Substitutions in a nanobody modelled against a ferredoxin

The target was a ferredoxin from Chloroflexota.

Target sequence: MANRVLVGTSEEFPAGELKAVKVEGESIVVARVSSGVCAVKNKCAHLPLPLAGGKLEGDSIVCPWHNSKYEMCSGENQDWVAGLLGIKMPNWSRSLISFGKKPQPLTTYIVIEEDGKVYVEI

Starting nanobody, numbered sequentially along the chain: EVQLVESGGGLVQAGESLRLSCAASGSISEVLGGGWYRQPPGKQREGVAAIDFLGLILYAESVKGRFAISKANAKNTVYLQMNSLRPEDTAVYYCKVLDLDGAYWGQGTQVTVSS

The two are predicted to dock like this:
Amino acid sequence: MANRVLVGTSEEFPAGELKAVKVEGESIVVARVSSGVCAVKNKCAHLPLPLAGGKLEGDSIVCPWHNSKYEMCSGENQDWVAGLLGIKMPNWSRSLISFGKKPQPLTTYIVIEEDGKVYVEI
Amino acid sequence: EVQLVESGGGLVQAGESLRLSCAASGSISEVLGGGWYRQPPGKQREGVAAIDFLGLILYAESVKGRFAISKANAKNTVYLQMNSLRPEDTAVYYCKVLDLDGAYWGQGTQVTVSS
């Protein structure tokens, strides 16, 4: 059975913010997007570095390092190794900083928001 | 709380050099990446140079060959050496620093290059 872990009140997850939480030893990034509250593993799929220092653009999270972009709720990659610390990489050079990795999605978690509380299933 | 202290800006003549410094202090773990961004008068902020923890470096085309970014990990400091300065380099320069916990911005330092 999936385990539901309380991570906070609904008021602790306002739109437009990324929040890192610890859930049973896992570091998870939670954000409120247009479809609701969603969660991804706090680990970029390009290199295993934290996403929490990044930003939310619409319904997507942008990794702060090499600016890969992922849809928050599905984890789907939408742009891969797009730049360096927010400076856009020319398209012809992106394969160089990918280090041979192909686009990969993020690990996602089911989020339940009920009665003013937010839970993550592990 | 992390604080960034930018220094090294000022007024110079075309062709001269400046070195910008951005020192991070406070609850920062280790500077793993840094960048410099500039906002020319009446224009949007644009990226100038960035360096990450692997030593990967990216420059804007307009500064390539004239500017050099570096970092001193032991000092939690990011530098921008600006050579052969031109009037179009006039802008407020901002630093950004990344550690494992977040991204942080400096308050900006003015660089003015007169012809």

All the structures and outcomes here are computed predictions, and none was measured in the laboratory.

We began with L54M, in the binder's CDR2, and saw no predicted change in affinity. Leucine had rested against the target's Phe99, and methionine did the same. One flexible, oily side chain apparently served as well as another, and the starting design remained the incumbent.

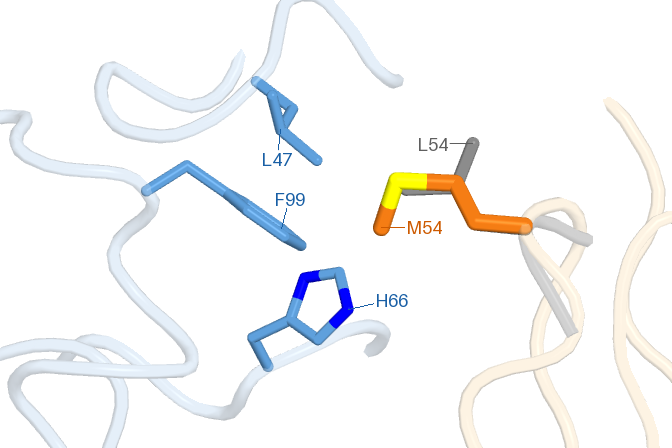
L54M near target Leu47, His66 and Phe99, with the old side chain gray, the new one orange and target residues blue. Only one of the repeated predictions is pictured each time, with dashes for its possible hydrogen bonds; only those that persist from model to model count as bonds in the text.

With L56F, two places along the loop, the modelled complex was about as stable as before. The ring kept leucine's contact with target Ile97 but exchanged Leu84 for Phe99. That looked like an even trade of hydrophobic partners, and Leu56 stayed.

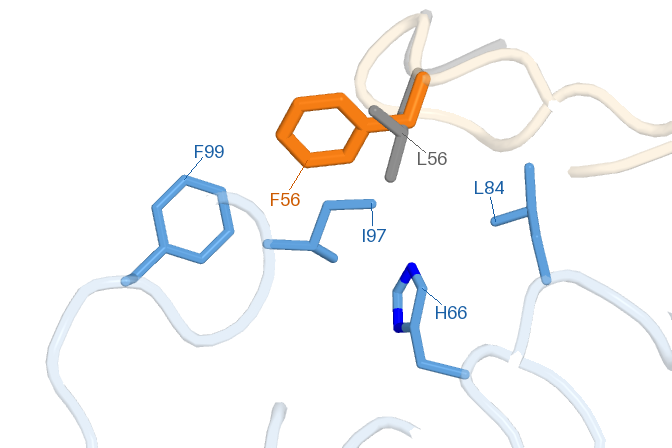
L56F beside target His66, Leu84, Ile97 and Phe99.

Against the incumbent, L58W was predicted to bind far more weakly. This CDR2 leucine had nestled among target Leu84, Ile87 and Met89, and with tryptophan the binder could not be placed reliably. The site may have been too tight for a rigid double ring.

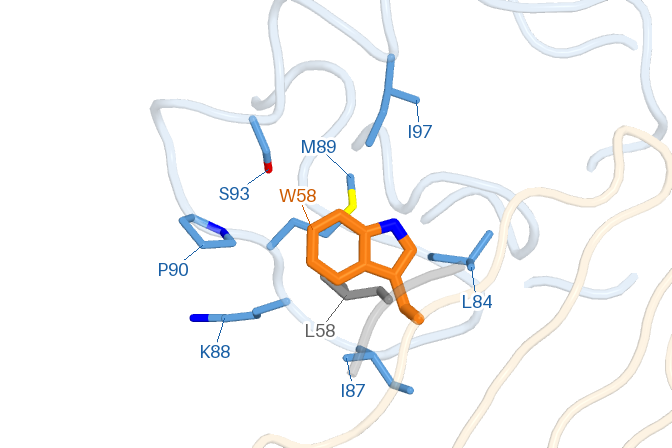
L58W among target Leu84, Ile87, Lys88, Met89, Pro90, Ser93 and Ile97.

G33S, in CDR1, left the computed affinity essentially unchanged. Serine reached target Trp65 and Leu85, which glycine had only grazed. Binder Phe53 picked up target His66, while binder Ala50 lost Ile87. A small polar group probably had little to offer these nonpolar neighbours, and it was not kept.

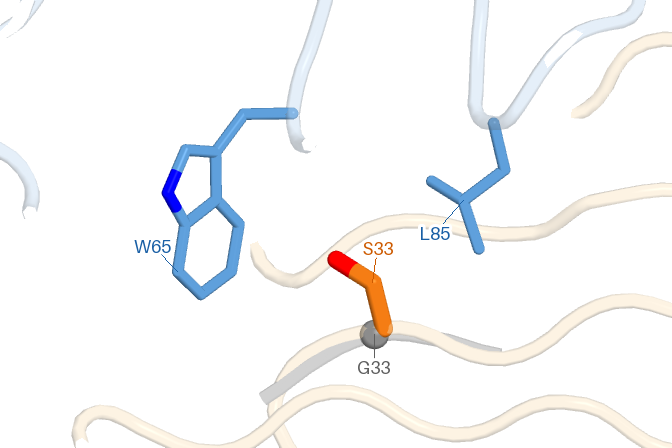
G33S next to target Trp65 and Leu85.

When the binder acquired G34T, L58F and G102D together, the predicted complex was much less stable, with no dependable arrangement. The glycines, in CDR1 and CDR3, had scarcely met target Leu85 and Gly53, respectively. Another ring at 58 might have crowded Leu84, Ile87 and Met89, but replacing either glycine could also have distorted the binder.

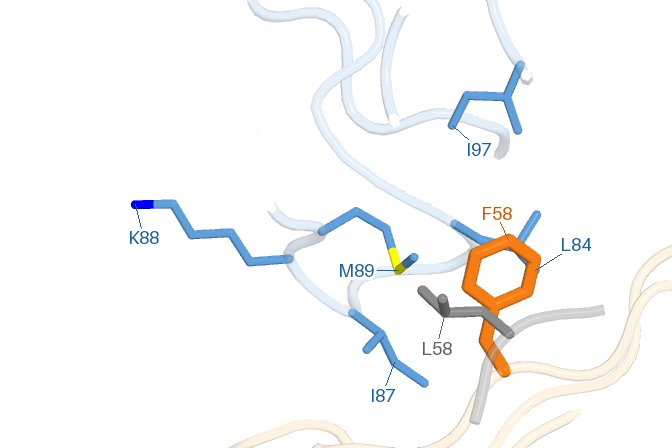
L58F among target Leu84, Ile87, Lys88, Met89 and Ile97.

D52P, in CDR2, came out far weaker than the incumbent in the calculation. Aspartate had hydrogen-bonded to target His66 and leaned on Leu84; with proline, the docking was uncertain. Proline cannot make that side-chain bond, and its ring restricts the backbone, so it may have bent the loop out of shape.

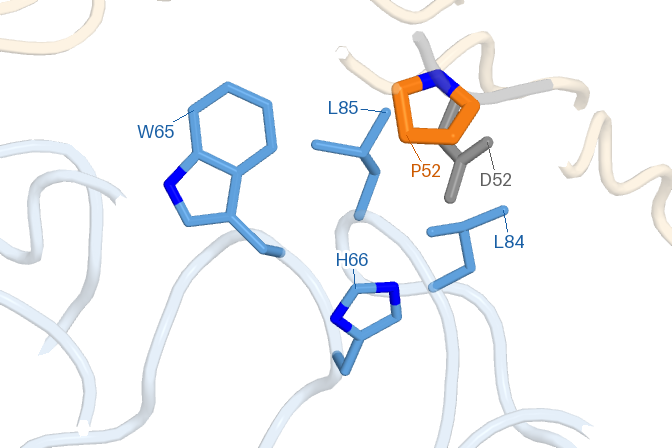
D52P near target Trp65, His66, Leu84 and Leu85.

The candidate with G33N and D52T showed a loss in predicted affinity. Asn33 touched target Trp65 and Leu85, while Thr52 kept Leu84 but made no bond to His66. Binder Leu32 came off Trp65, and binder Ala50 traded Leu84 and Ile87 for Leu85. The hydrophobic packing seemed to have loosened, though either substitution could have caused it.

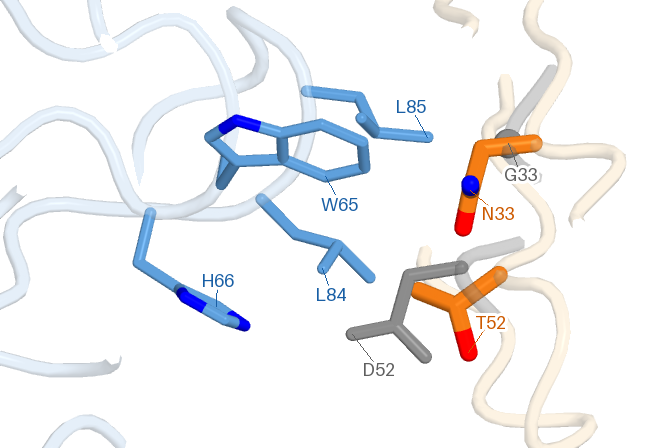
D52T and G33N with target Trp65, His66, Leu84 and Leu85.

With G33L alone, the complex was predicted to be more stable. Where glycine had left room, leucine lay against target Trp65, Leu84 and Leu85, and binder Leu56 also reached Met89. There were costs: binder Tyr37 exchanged its hydrogen bond to the Leu85 backbone for simple packing, and binder Ala50 and Leu98 lost Ile87 and Leu85, respectively, though Ala50 gained Leu85. Filling a greasy gap presumably outweighed them. This became the incumbent.

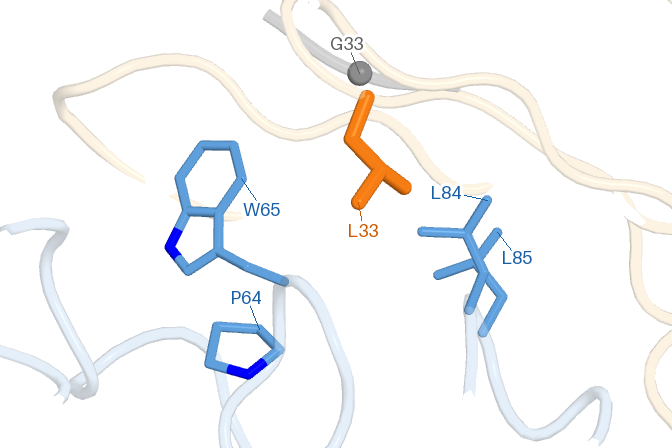
G33L among target Pro64, Trp65, Leu84 and Leu85.

Against that incumbent, the combination of L32T, L56D and L98G was predicted to be far weaker, and gave no trustworthy complex. Binder Leu32 had covered target Trp65; Leu56 had covered Leu84, Met89 and Ile97; and Leu98 had covered Pro64 and Trp65. Stripping a leucine from every CDR, and putting a charge among oily residues, was probably too much.

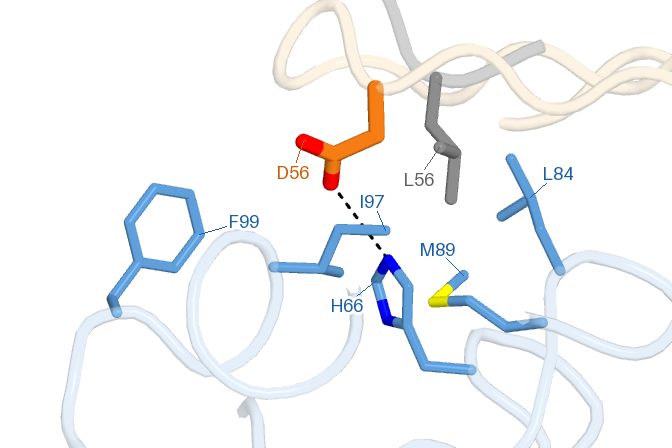
L56D near target His66, Leu84, Met89, Ile97 and Phe99.

D52E, Y59F and K96R together brought a gain in predicted affinity. In CDR3, Arg96 kept lysine's contact with target Leu85 and added a hydrogen bond to the backbone of Gly53, a job that suits its long, donor-rich side chain. Glu52 stayed on Leu84 without the His66 bond, and position 59 still only brushed Ile87. Binder Phe53 gained His66, while binder Leu33 lost Leu84. The arginine bond was a plausible contributor, but was never tested alone. All three were carried forward.

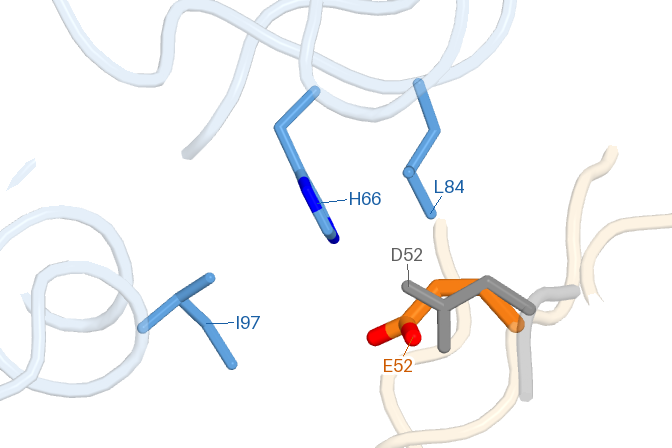
D52E beside target His66, Leu84 and Ile97.

Adding G34K made the modelled complex less stable. Like glycine, lysine hardly reached target Leu85, yet binder Phe53 lost its contact with Trp65. The harm may have been indirect, with a long side chain shifting the binder's loops. Gly34 stayed.

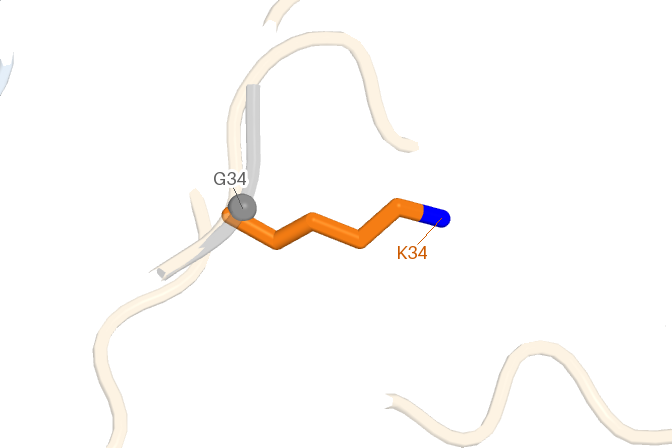
G34K, with no target residue close enough to be drawn.

The CDR3 pair L98N and L100F was computed to be weaker than the incumbent. Phe100 settled on target Leu49 and Pro50, which leucine had only skimmed, but Asn98 lost Pro64 and kept just Trp65. Binder Leu33 regained Leu84 and Glu52 bonded to His66, while binder Leu54 left Ile97. Several added contacts thus failed to help, perhaps because a polar amide sat poorly against two nonpolar rings.

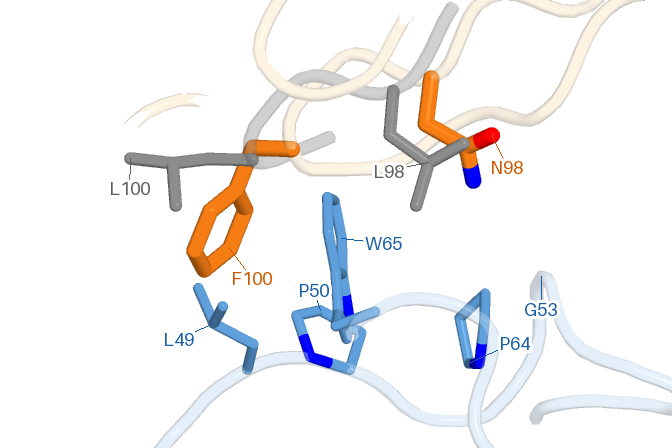
L98N and L100F near target Leu49, Pro50, Gly53, Pro64 and Trp65.

L98I with D99S also gave a predicted loss in affinity. Isoleucine retained target Pro64 and Trp65, and position 99 remained at the fringe of Trp65. The contacts did not explain this result, and the incumbent stood.

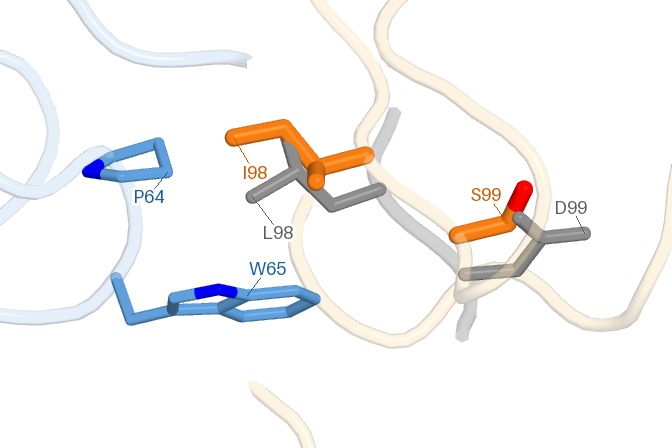
L98I and D99S beside target Pro64 and Trp65.

With L54F, the complex was expected to be about as stable as before. The ring held on to target Phe99 and swapped Ile97 for Leu47, while binder Glu52 bonded to His66. As with methionine, this site seemed tolerant of different hydrophobic shapes. Leu54 was retained.

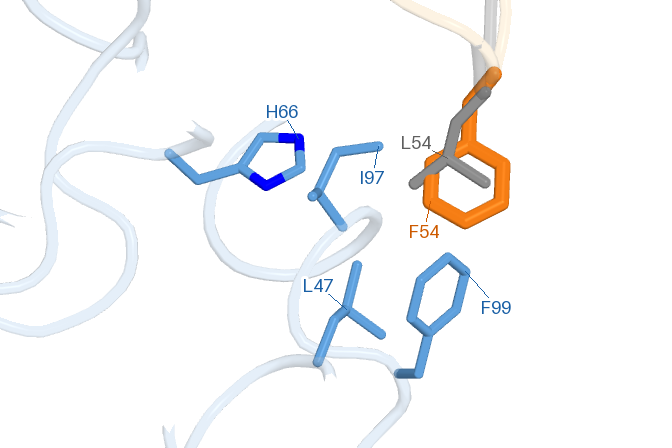
L54F near target Leu47, His66, Ile97 and Phe99.

The candidate carrying L33I, G35N and L98F was predicted to be far weaker than the incumbent, and its position on the target was unresolved. Binder Leu33 and Leu98 had both pressed on target Trp65, and Gly35 had lain just off Leu85. Branching at 33, bulk at 98 or a polar side chain at 35 could each have spoiled the fit.

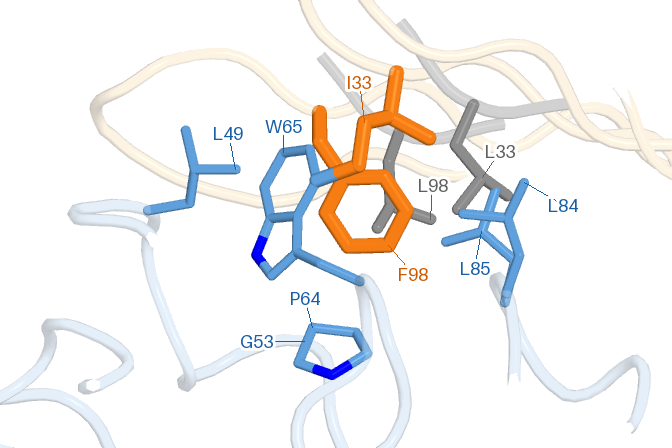
L98F and L33I with target Leu49, Gly53, Pro64, Trp65, Leu84 and Leu85.

L33A, E52D and R96K together produced a large loss in computed affinity. Ala33 still touched target Trp65 and Leu85, and Asp52 restored the His66 bond, but Lys96 made no lasting contact, so the Gly53 bond vanished. Binder Tyr37, Phe53 and Leu54 lost Leu85, His66 and Ile97, respectively, although Leu98 gained Leu85. This undid much of the earlier change, and bonding to His66 did not rescue it.

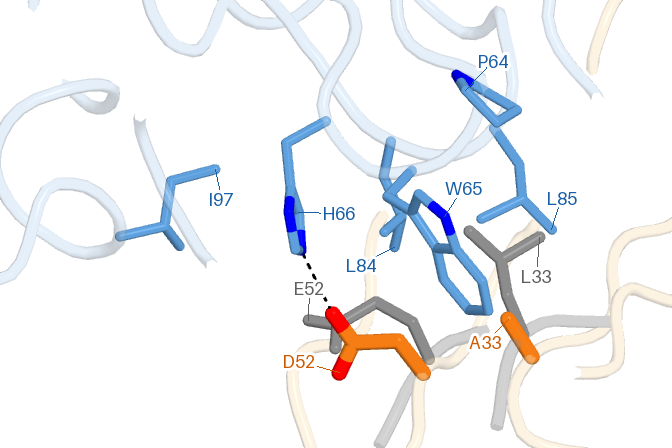
L33A and E52D near target Pro64, Trp65, His66, Leu84, Leu85 and Ile97.

With L98D alone, the predicted complex was less stable. Aspartate kept target Trp65 but lost Pro64, as asparagine had, while binder Leu33 gained Leu84 and Leu54 lost Ile97. A short, charged group was probably a poor cover for this nonpolar surface, and Leu98 stayed.

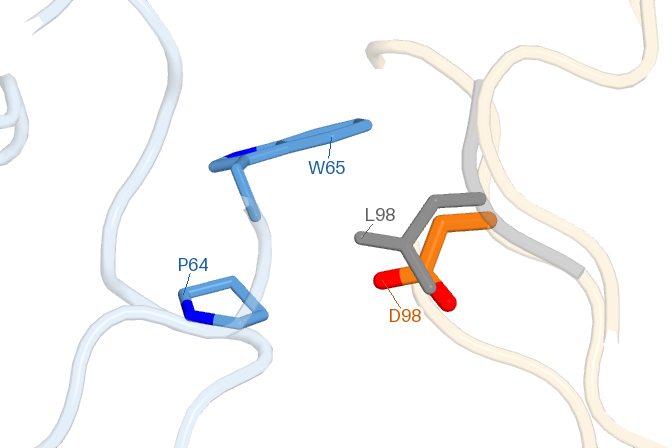
L98D beside target Pro64 and Trp65.

A50G with F59V, both in CDR2, was predicted to be stronger than the incumbent. Alanine had sat against target Leu84 and Leu85, whereas glycine barely reached them, and position 59 remained marginal to Ile87. Binder Leu33 recovered Leu84, while Phe53 lost His66. Removing a methyl group may have let the target's loop settle against Leu33, but the two substitutions were not separated. Both were kept.

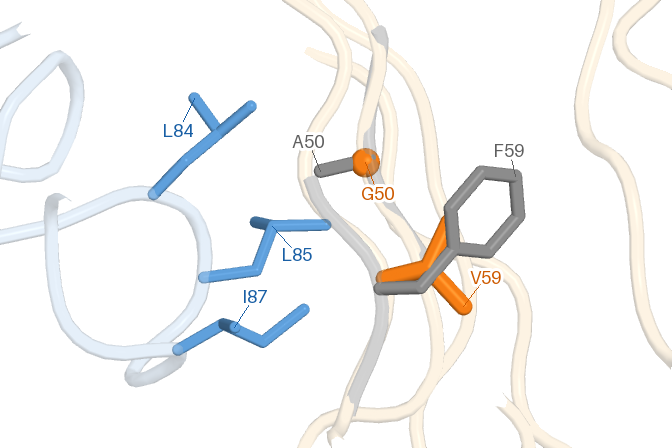
A50G and F59V near target Leu84, Leu85 and Ile87.

That candidate was the best overall. It differed from the start by G33L, A50G, D52E, Y59V and K96R, and was predicted to bind far more strongly, with a confidently modelled interface.

Final nanobody: EVQLVESGGGLVQAGESLRLSCAASGSISEVLLGGWYRQPPGKQREGVAGIEFLGLILVAESVKGRFAISKANAKNTVYLQMNSLRPEDTAVYYCRVLDLDGAYWGQGTQVTVSS

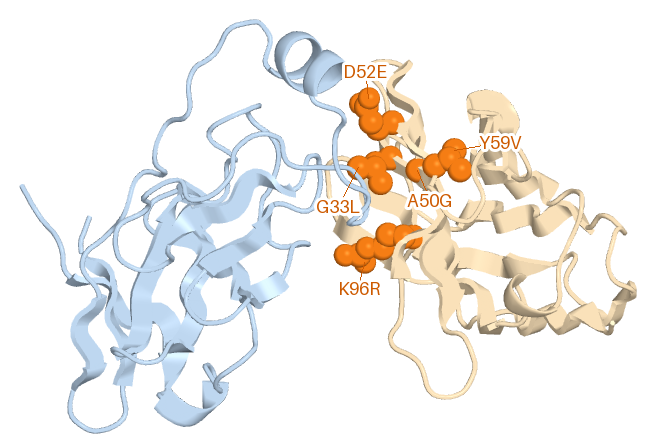
The whole final complex, with the target pale blue, the binder pale orange and side chains that differ from the start as orange spheres.

So what did this target want? The predictions favored well-fitted hydrophobic side chains over two neighbouring areas. Around target Trp65, these were binder Leu32, Leu33, Phe53 and Leu98. Along the target's stretch from Leu84 to Phe99, they were binder Tyr37, Leu54, Leu56 and Leu58. Leucine at 33 linked the two areas and was the only substitution to give a predicted gain by itself. Position 54 accepted methionine or phenylalanine, and 56 accepted phenylalanine, without benefit.

The models also favored, in combination, arginine at 96 bonding to the target's Gly53 backbone, glutamate at 52, glycine at 50 and valine at 59. A hydrogen bond to target His66 appeared dispensable. They argued against tryptophan at 58, proline at 52, lysine at 34 and aspartate at 98; indeed, every candidate that replaced Leu98 fared worse, though most carried other substitutions too.